User: What is the target, and where does the binder sit on it?

Reply: The target is a DUF6301 family protein from Buchananella hordeovulneris. The site is a face of beta strands with aromatic and acidic side chains, bordered by loops and a helix. All structures and binding outcomes here are computed predictions, not measurements.

User: The binder is a 117-residue nanobody, and both chains are numbered sequentially, without an antibody scheme.

Target: MSDFRALSPERALEIIQAWINVSWPLSSAQAESIATDLGWVADKKTPGVYISEMADGNDGDCIVSSENNFIYWVNFPLSTLAEEEERRLSRPTIISLVSRIEESLIAQYGEPERLEDSGGFKTDEWILRSGASFYIGYDELVVDVSVSSPTLTELMNDPTSDPNPDEEL

Starting binder: EVQLVESGGGLVQPGRSLTLSCAASGFTGDIYLMGWYRQAPGKQRELVAAIIPGVPIYADSVKGRFTISRDNAKNSIYLQMNSLRPEDTALYYCAALSPRQANKLYWGQGTQVTVSS

How do they meet?

Reply: The binder's CDR1 lies against target W73, CDR2 reaches the helix carrying L152, L155 and M156, and CDR3 spans target D59, I63 and F121. The framework meets the target loop around T46. Each mutant is built on the reference, the best design so far, and compared with it.

User: Where does the Y58R, K104N mutant stand relative to the starting reference?

Reply: Far behind it in predicted binding. In CDR3, K104 forms a salt bridge with target D59, whereas the neutral asparagine only rests against it. Binder N103 also loses its hydrogen bonds to target D61 and N75. Position 58 in CDR2 merely grazes the target with either side chain. The lost charge pair is a plausible cause, though neither substitution is tested alone.

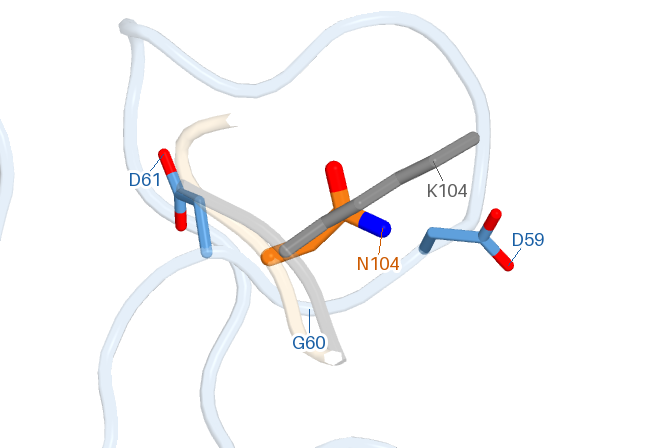
K104N is shown with the old side chain in gray, the new one in orange, and target D59, G60 and D61 in blue. The close-ups each come from a single predicted structure, whose polar contacts are dashed; the text goes by what most predictions agree on, which may be fewer bonds.

User: Would Y32L with P99M hurt the binder's grip?

Reply: Yes, it is predicted to weaken binding. Y32 in CDR1 lies against target W73 and Y135 and hydrogen-bonds to D144, while leucine makes only glancing contacts. In CDR3, M99 keeps proline's contact with target F121 but loses D144. The hydrogen bonds from binder N103 disappear too, and new packing elsewhere apparently fails to compensate.

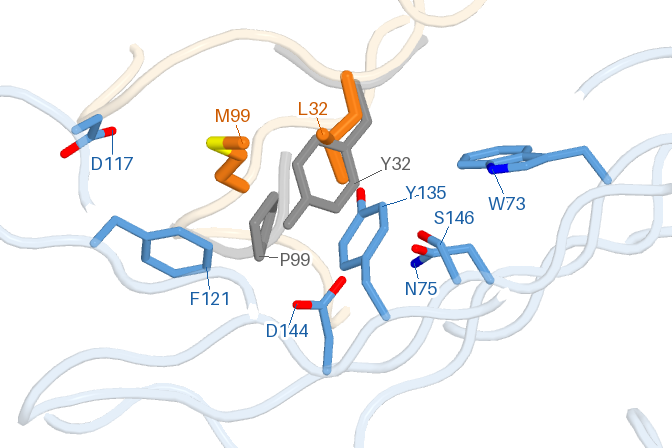
Y32L and P99M are shown with target W73, F121, Y135 and D144.

User: Tell me whether I57N, L97K and R100K together leave binding better or worse.

Reply: Better, by prediction, so this mutant becomes the reference. In CDR3, K97 keeps leucine's contact with target I63 and adds hydrogen bonds to N75 and the D61 backbone, which binder N103 gives up. Lysine seems suited here because its hydrocarbon stem can pack while its tip donates hydrogen bonds. K100 retains the salt bridge to target D139 and picks up F121, and N57 in CDR2 touches target Y72 as isoleucine does. The credit belongs to the set.

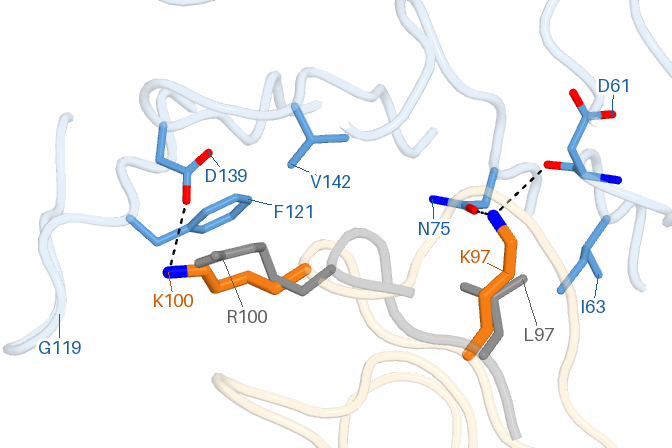
R100K and L97K are shown with target D61, I63, N75, F121 and D139.

User: Does G54K give better affinity than the reference has?

Reply: Yes, better predicted affinity, and it is carried forward. G54 in CDR2 only skims target residues 161 to 163. Lysine reaches M156 on the target helix, and neighboring binder P53 now meets that methionine too. Fuller coverage of this hydrophobic side chain probably explains the gain.

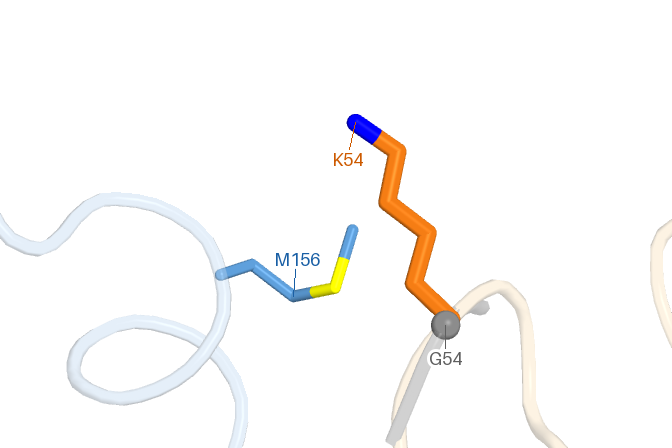
G54K is shown beside target M156.

User: Does P53F weaken or strengthen the grip?

Reply: Neither: the modelled grip is essentially unchanged, and the reference stays. Phenylalanine at this CDR2 position keeps target M156 and adds W73 and Y135, while binder K54 gains target D162. The contacts do not explain why the extra packing brings no benefit.

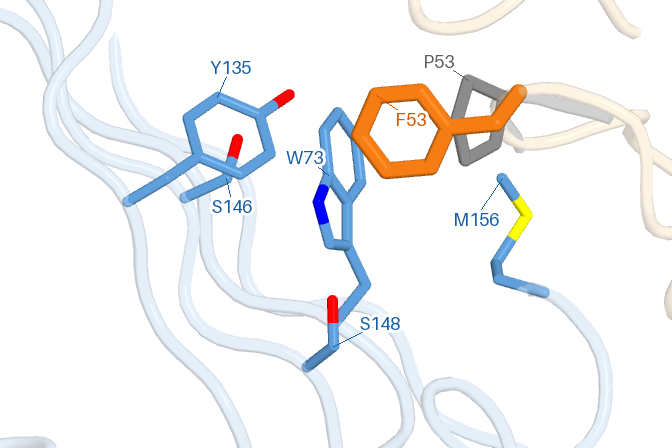
P53F is shown with target W73, Y135 and M156.

User: How does L33R stack up against the reference?

Reply: Far behind it in computed binding. L33 in CDR1 sits against target I63 and W73. Arginine keeps both and adds a hydrogen bond to target S65, but binder K97 stops packing against target D61. A charge on this hydrophobic patch likely costs more than the hydrogen bond returns.

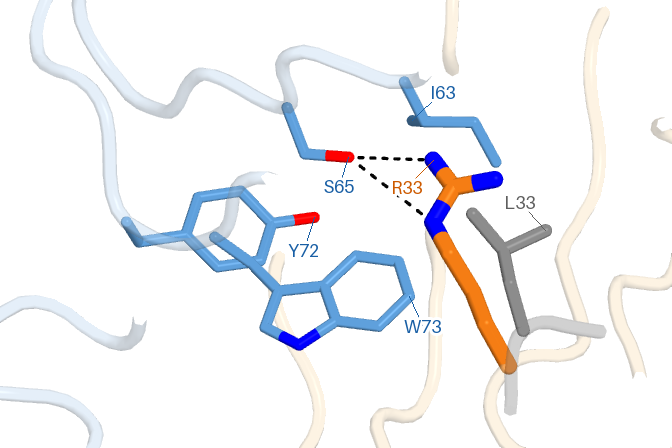
L33R is shown with target I63, S65, Y72 and W73.

User: Where does the P56S, P99L mutant stand?

Reply: Far behind the reference, according to the prediction. Beforehand, P56 in CDR2 has no consistent target contact, and P99 rests on target F121. The mutant cannot be placed reliably on the target, so its contacts are unknown. Removing two prolines may loosen the loops, but that is conjecture.

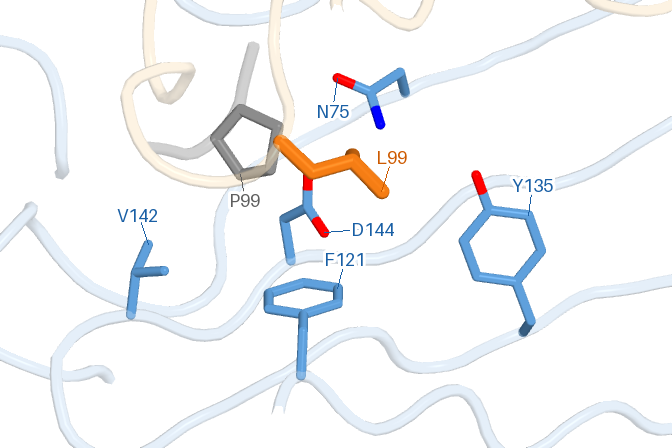
P99L is shown with target F121, Y135, V142 and D144.

User: Would combining L33Y, K54R and N103Y hurt the grip?

Reply: Yes, weaker binding is expected. Y33 keeps target I63 and W73, R54 adds a hydrogen bond to the target M156 backbone, and Y103 in CDR3 settles against target L81, where asparagine has only faint contacts nearby. Against that, binder Y32, Q44 and K97 lose packing with target D144, K45 and D61, respectively. The larger side chains may disturb the wider fit.

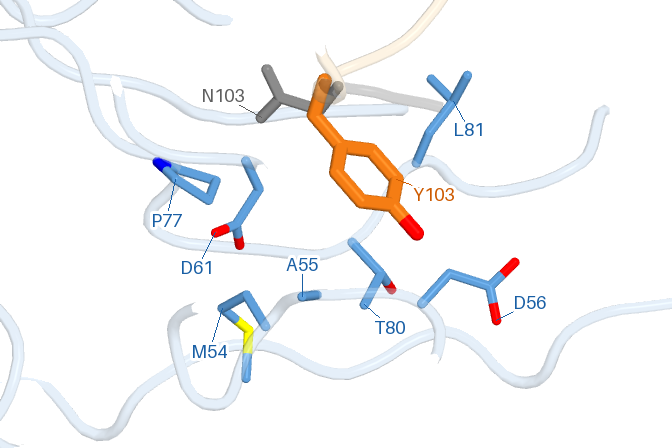
N103Y is shown with target D61, P77, T80 and L81.

User: Tell me whether K54Y with K100I leaves binding better or worse.

Reply: Worse, as modelled. Y54 still covers target M156 and adds a hydrogen bond to its backbone. I100 stays against target F121 but cannot keep the salt bridge to D139, and binder K97 loses packing with target D61. Giving up two positive charges near an acidic surface is a likely cost.

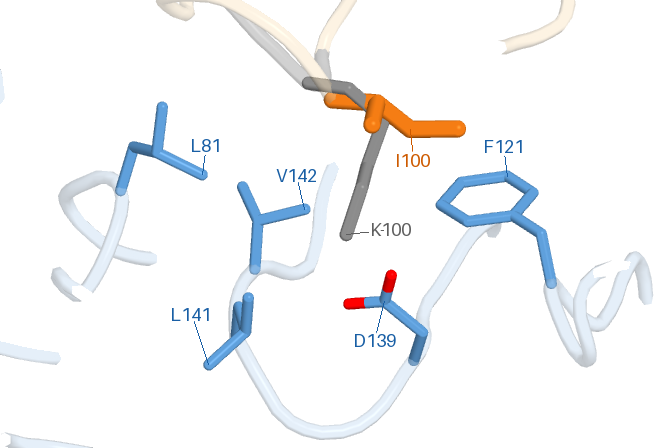
K100I is shown with target F121, D139, L141 and V142.

User: Does P99K give better affinity than the reference has?

Reply: No, poorer predicted affinity. Lysine touches target F121 as proline does, but forms no salt bridge. Its neighbors shift: binder K100 leaves target F121, and binder K97 trades packing against target D61 for N75. Proline may be holding CDR3 in a useful shape, which would also fit the earlier mutants containing P99M and P99L.

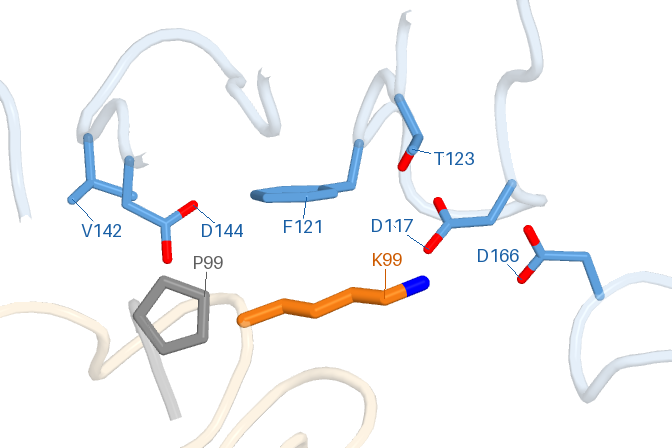
P99K is shown with target D117, F121 and D144.

User: Does L33G weaken or strengthen the grip?

Reply: It weakens the predicted grip. Glycine has no side chain to replace leucine's contacts with target I63 and W73, and binder K97 again loses packing with target D61. This suggests that the hydrophobic patch needs covering.

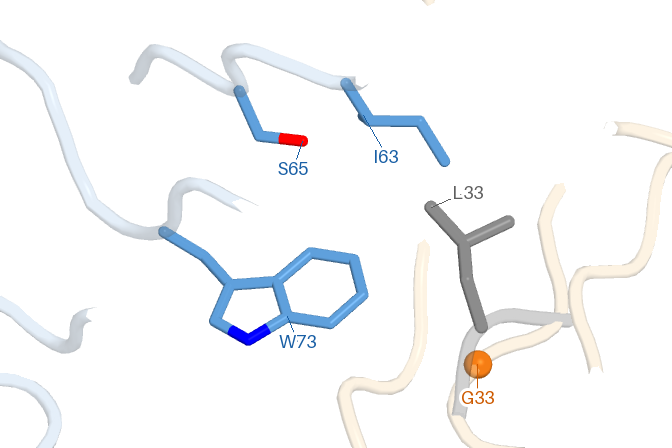
L33G is shown with target I63, S65 and W73.

User: How does the P53Y, N57V, K100F mutant stack up?

Reply: Behind the reference in modelled binding. Y53 keeps target M156, adds W73 and hydrogen-bonds to S146. However, V57 loses the hydrogen bond that N57 makes to target Y72 in the current reference, and F100 keeps target F121 without the D139 salt bridge. Those polar losses may outweigh the gains.

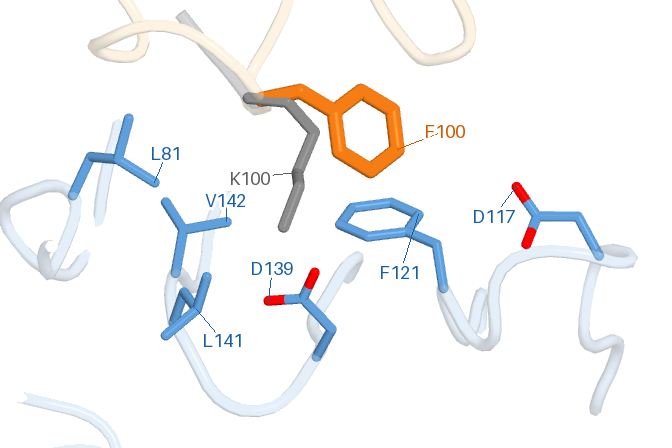
K100F is shown with target D117, F121 and D139.

User: Where does Y32G with P53E stand relative to the reference?

Reply: Ahead in predicted binding, and it becomes the new reference. G32 gives up tyrosine's packing and its hydrogen bond to target D144. E53 keeps target M156 and hydrogen-bonds to W73, Y135 and S146, whose side chains can all donate to a carboxylate. Binder K100 now pairs with target D117, and binder D30 no longer sits near that like charge. Removing the tyrosine may make room for glutamate, but neither substitution is isolated.

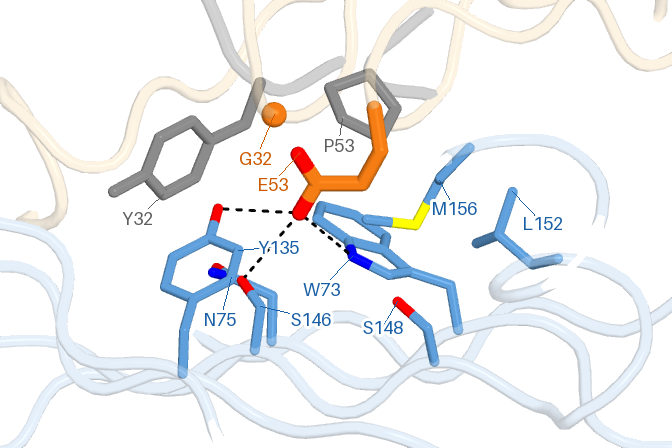
P53E and Y32G are shown with target W73, Y135, S146 and M156.

User: Would L33F, E53R and K100R together hurt the grip?

Reply: No, binding is predicted to hold steady, so the reference stays. F33 touches target I63 as well as W73. R53 exchanges glutamate's hydrogen bonds for a salt bridge to target E125, and R100 pairs with target D139 in addition to D117. Gains and losses may cancel.

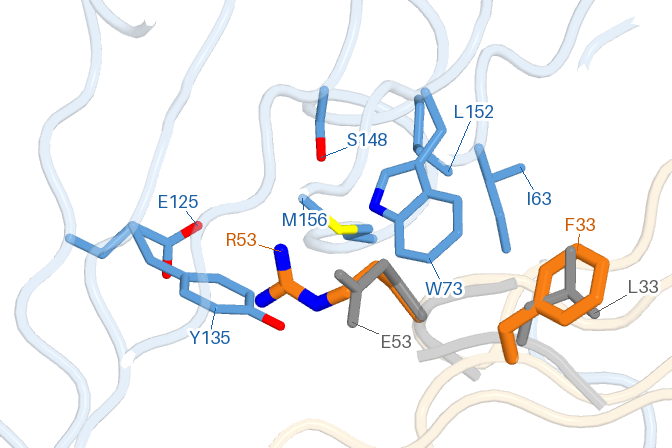
E53R and L33F are shown with target I63, W73, E125 and Y135.

User: Tell me whether K97L with K100S leaves binding better or worse.

Reply: Worse, in the prediction. L97 keeps target I63 but loses the hydrogen bonds to D61 and N75. S100 keeps target F121 but loses the D117 salt bridge. Binder R45 and E53 also lose hydrogen bonds to target T46 and S146, respectively. Packing alone seems a poor replacement for what the two lysines supply.

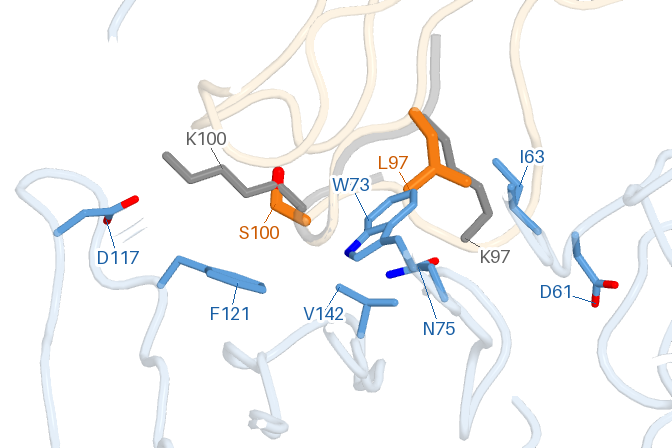
K97L and K100S are shown with target D61, I63, N75, D117 and F121.

User: Which design is best overall?

Reply: The one carrying Y32G, P53E, G54K, I57N, L97K and R100K. It is predicted to bind far better than the start, with a confidently modelled interface.

Final binder: EVQLVESGGGLVQPGRSLTLSCAASGFTGDIGLMGWYRQAPGKQRELVAAIIEKVPNYADSVKGRFTISRDNAKNSIYLQMNSLRPEDTALYYCAAKSPKQANKLYWGQGTQVTVSS

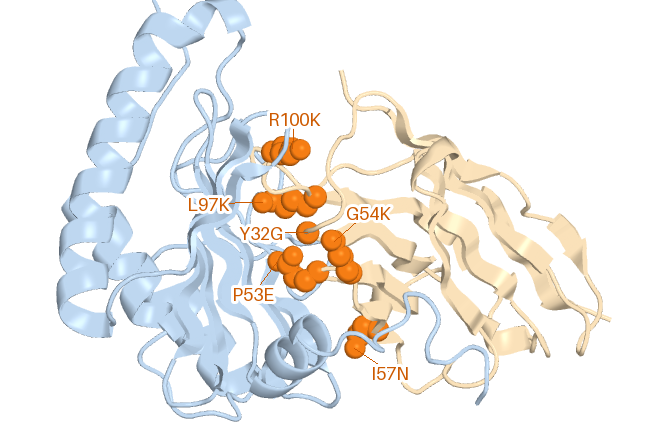
The whole final complex is shown with the target in pale blue, the binder in pale orange, and side chains that differ from the start as orange spheres.

User: What does this target want from a binder?

Reply: The predictions favor side chains that both pack and make polar contacts. In CDR3, that means lysine at 97 for target D61, I63 and N75, lysine or arginine at 100 for target F121 and its acidic neighbors, and lysine at 104 for target D59. In CDR2, they favor glutamate at 53 facing target W73, Y135 and S146, together with glycine at CDR1 position 32, although arginine at 53 does as well in one combination. All these preferences come from combined substitutions.

Single substitutions support leucine at 33 against target W73, proline at 99 against target F121, and lysine over glycine at 54, though K54 has no steady contact in the final complex. Binder V55 on the target helix and framework Y37, R45 and W107 around target T46 also carry the interface, but are never varied.

The predictions disfavor arginine or glycine at binder position 33, replacing P99, and combinations that remove the positive charge at 97, 100 or 104. Extra aromatic contact alone does not ensure better predicted binding.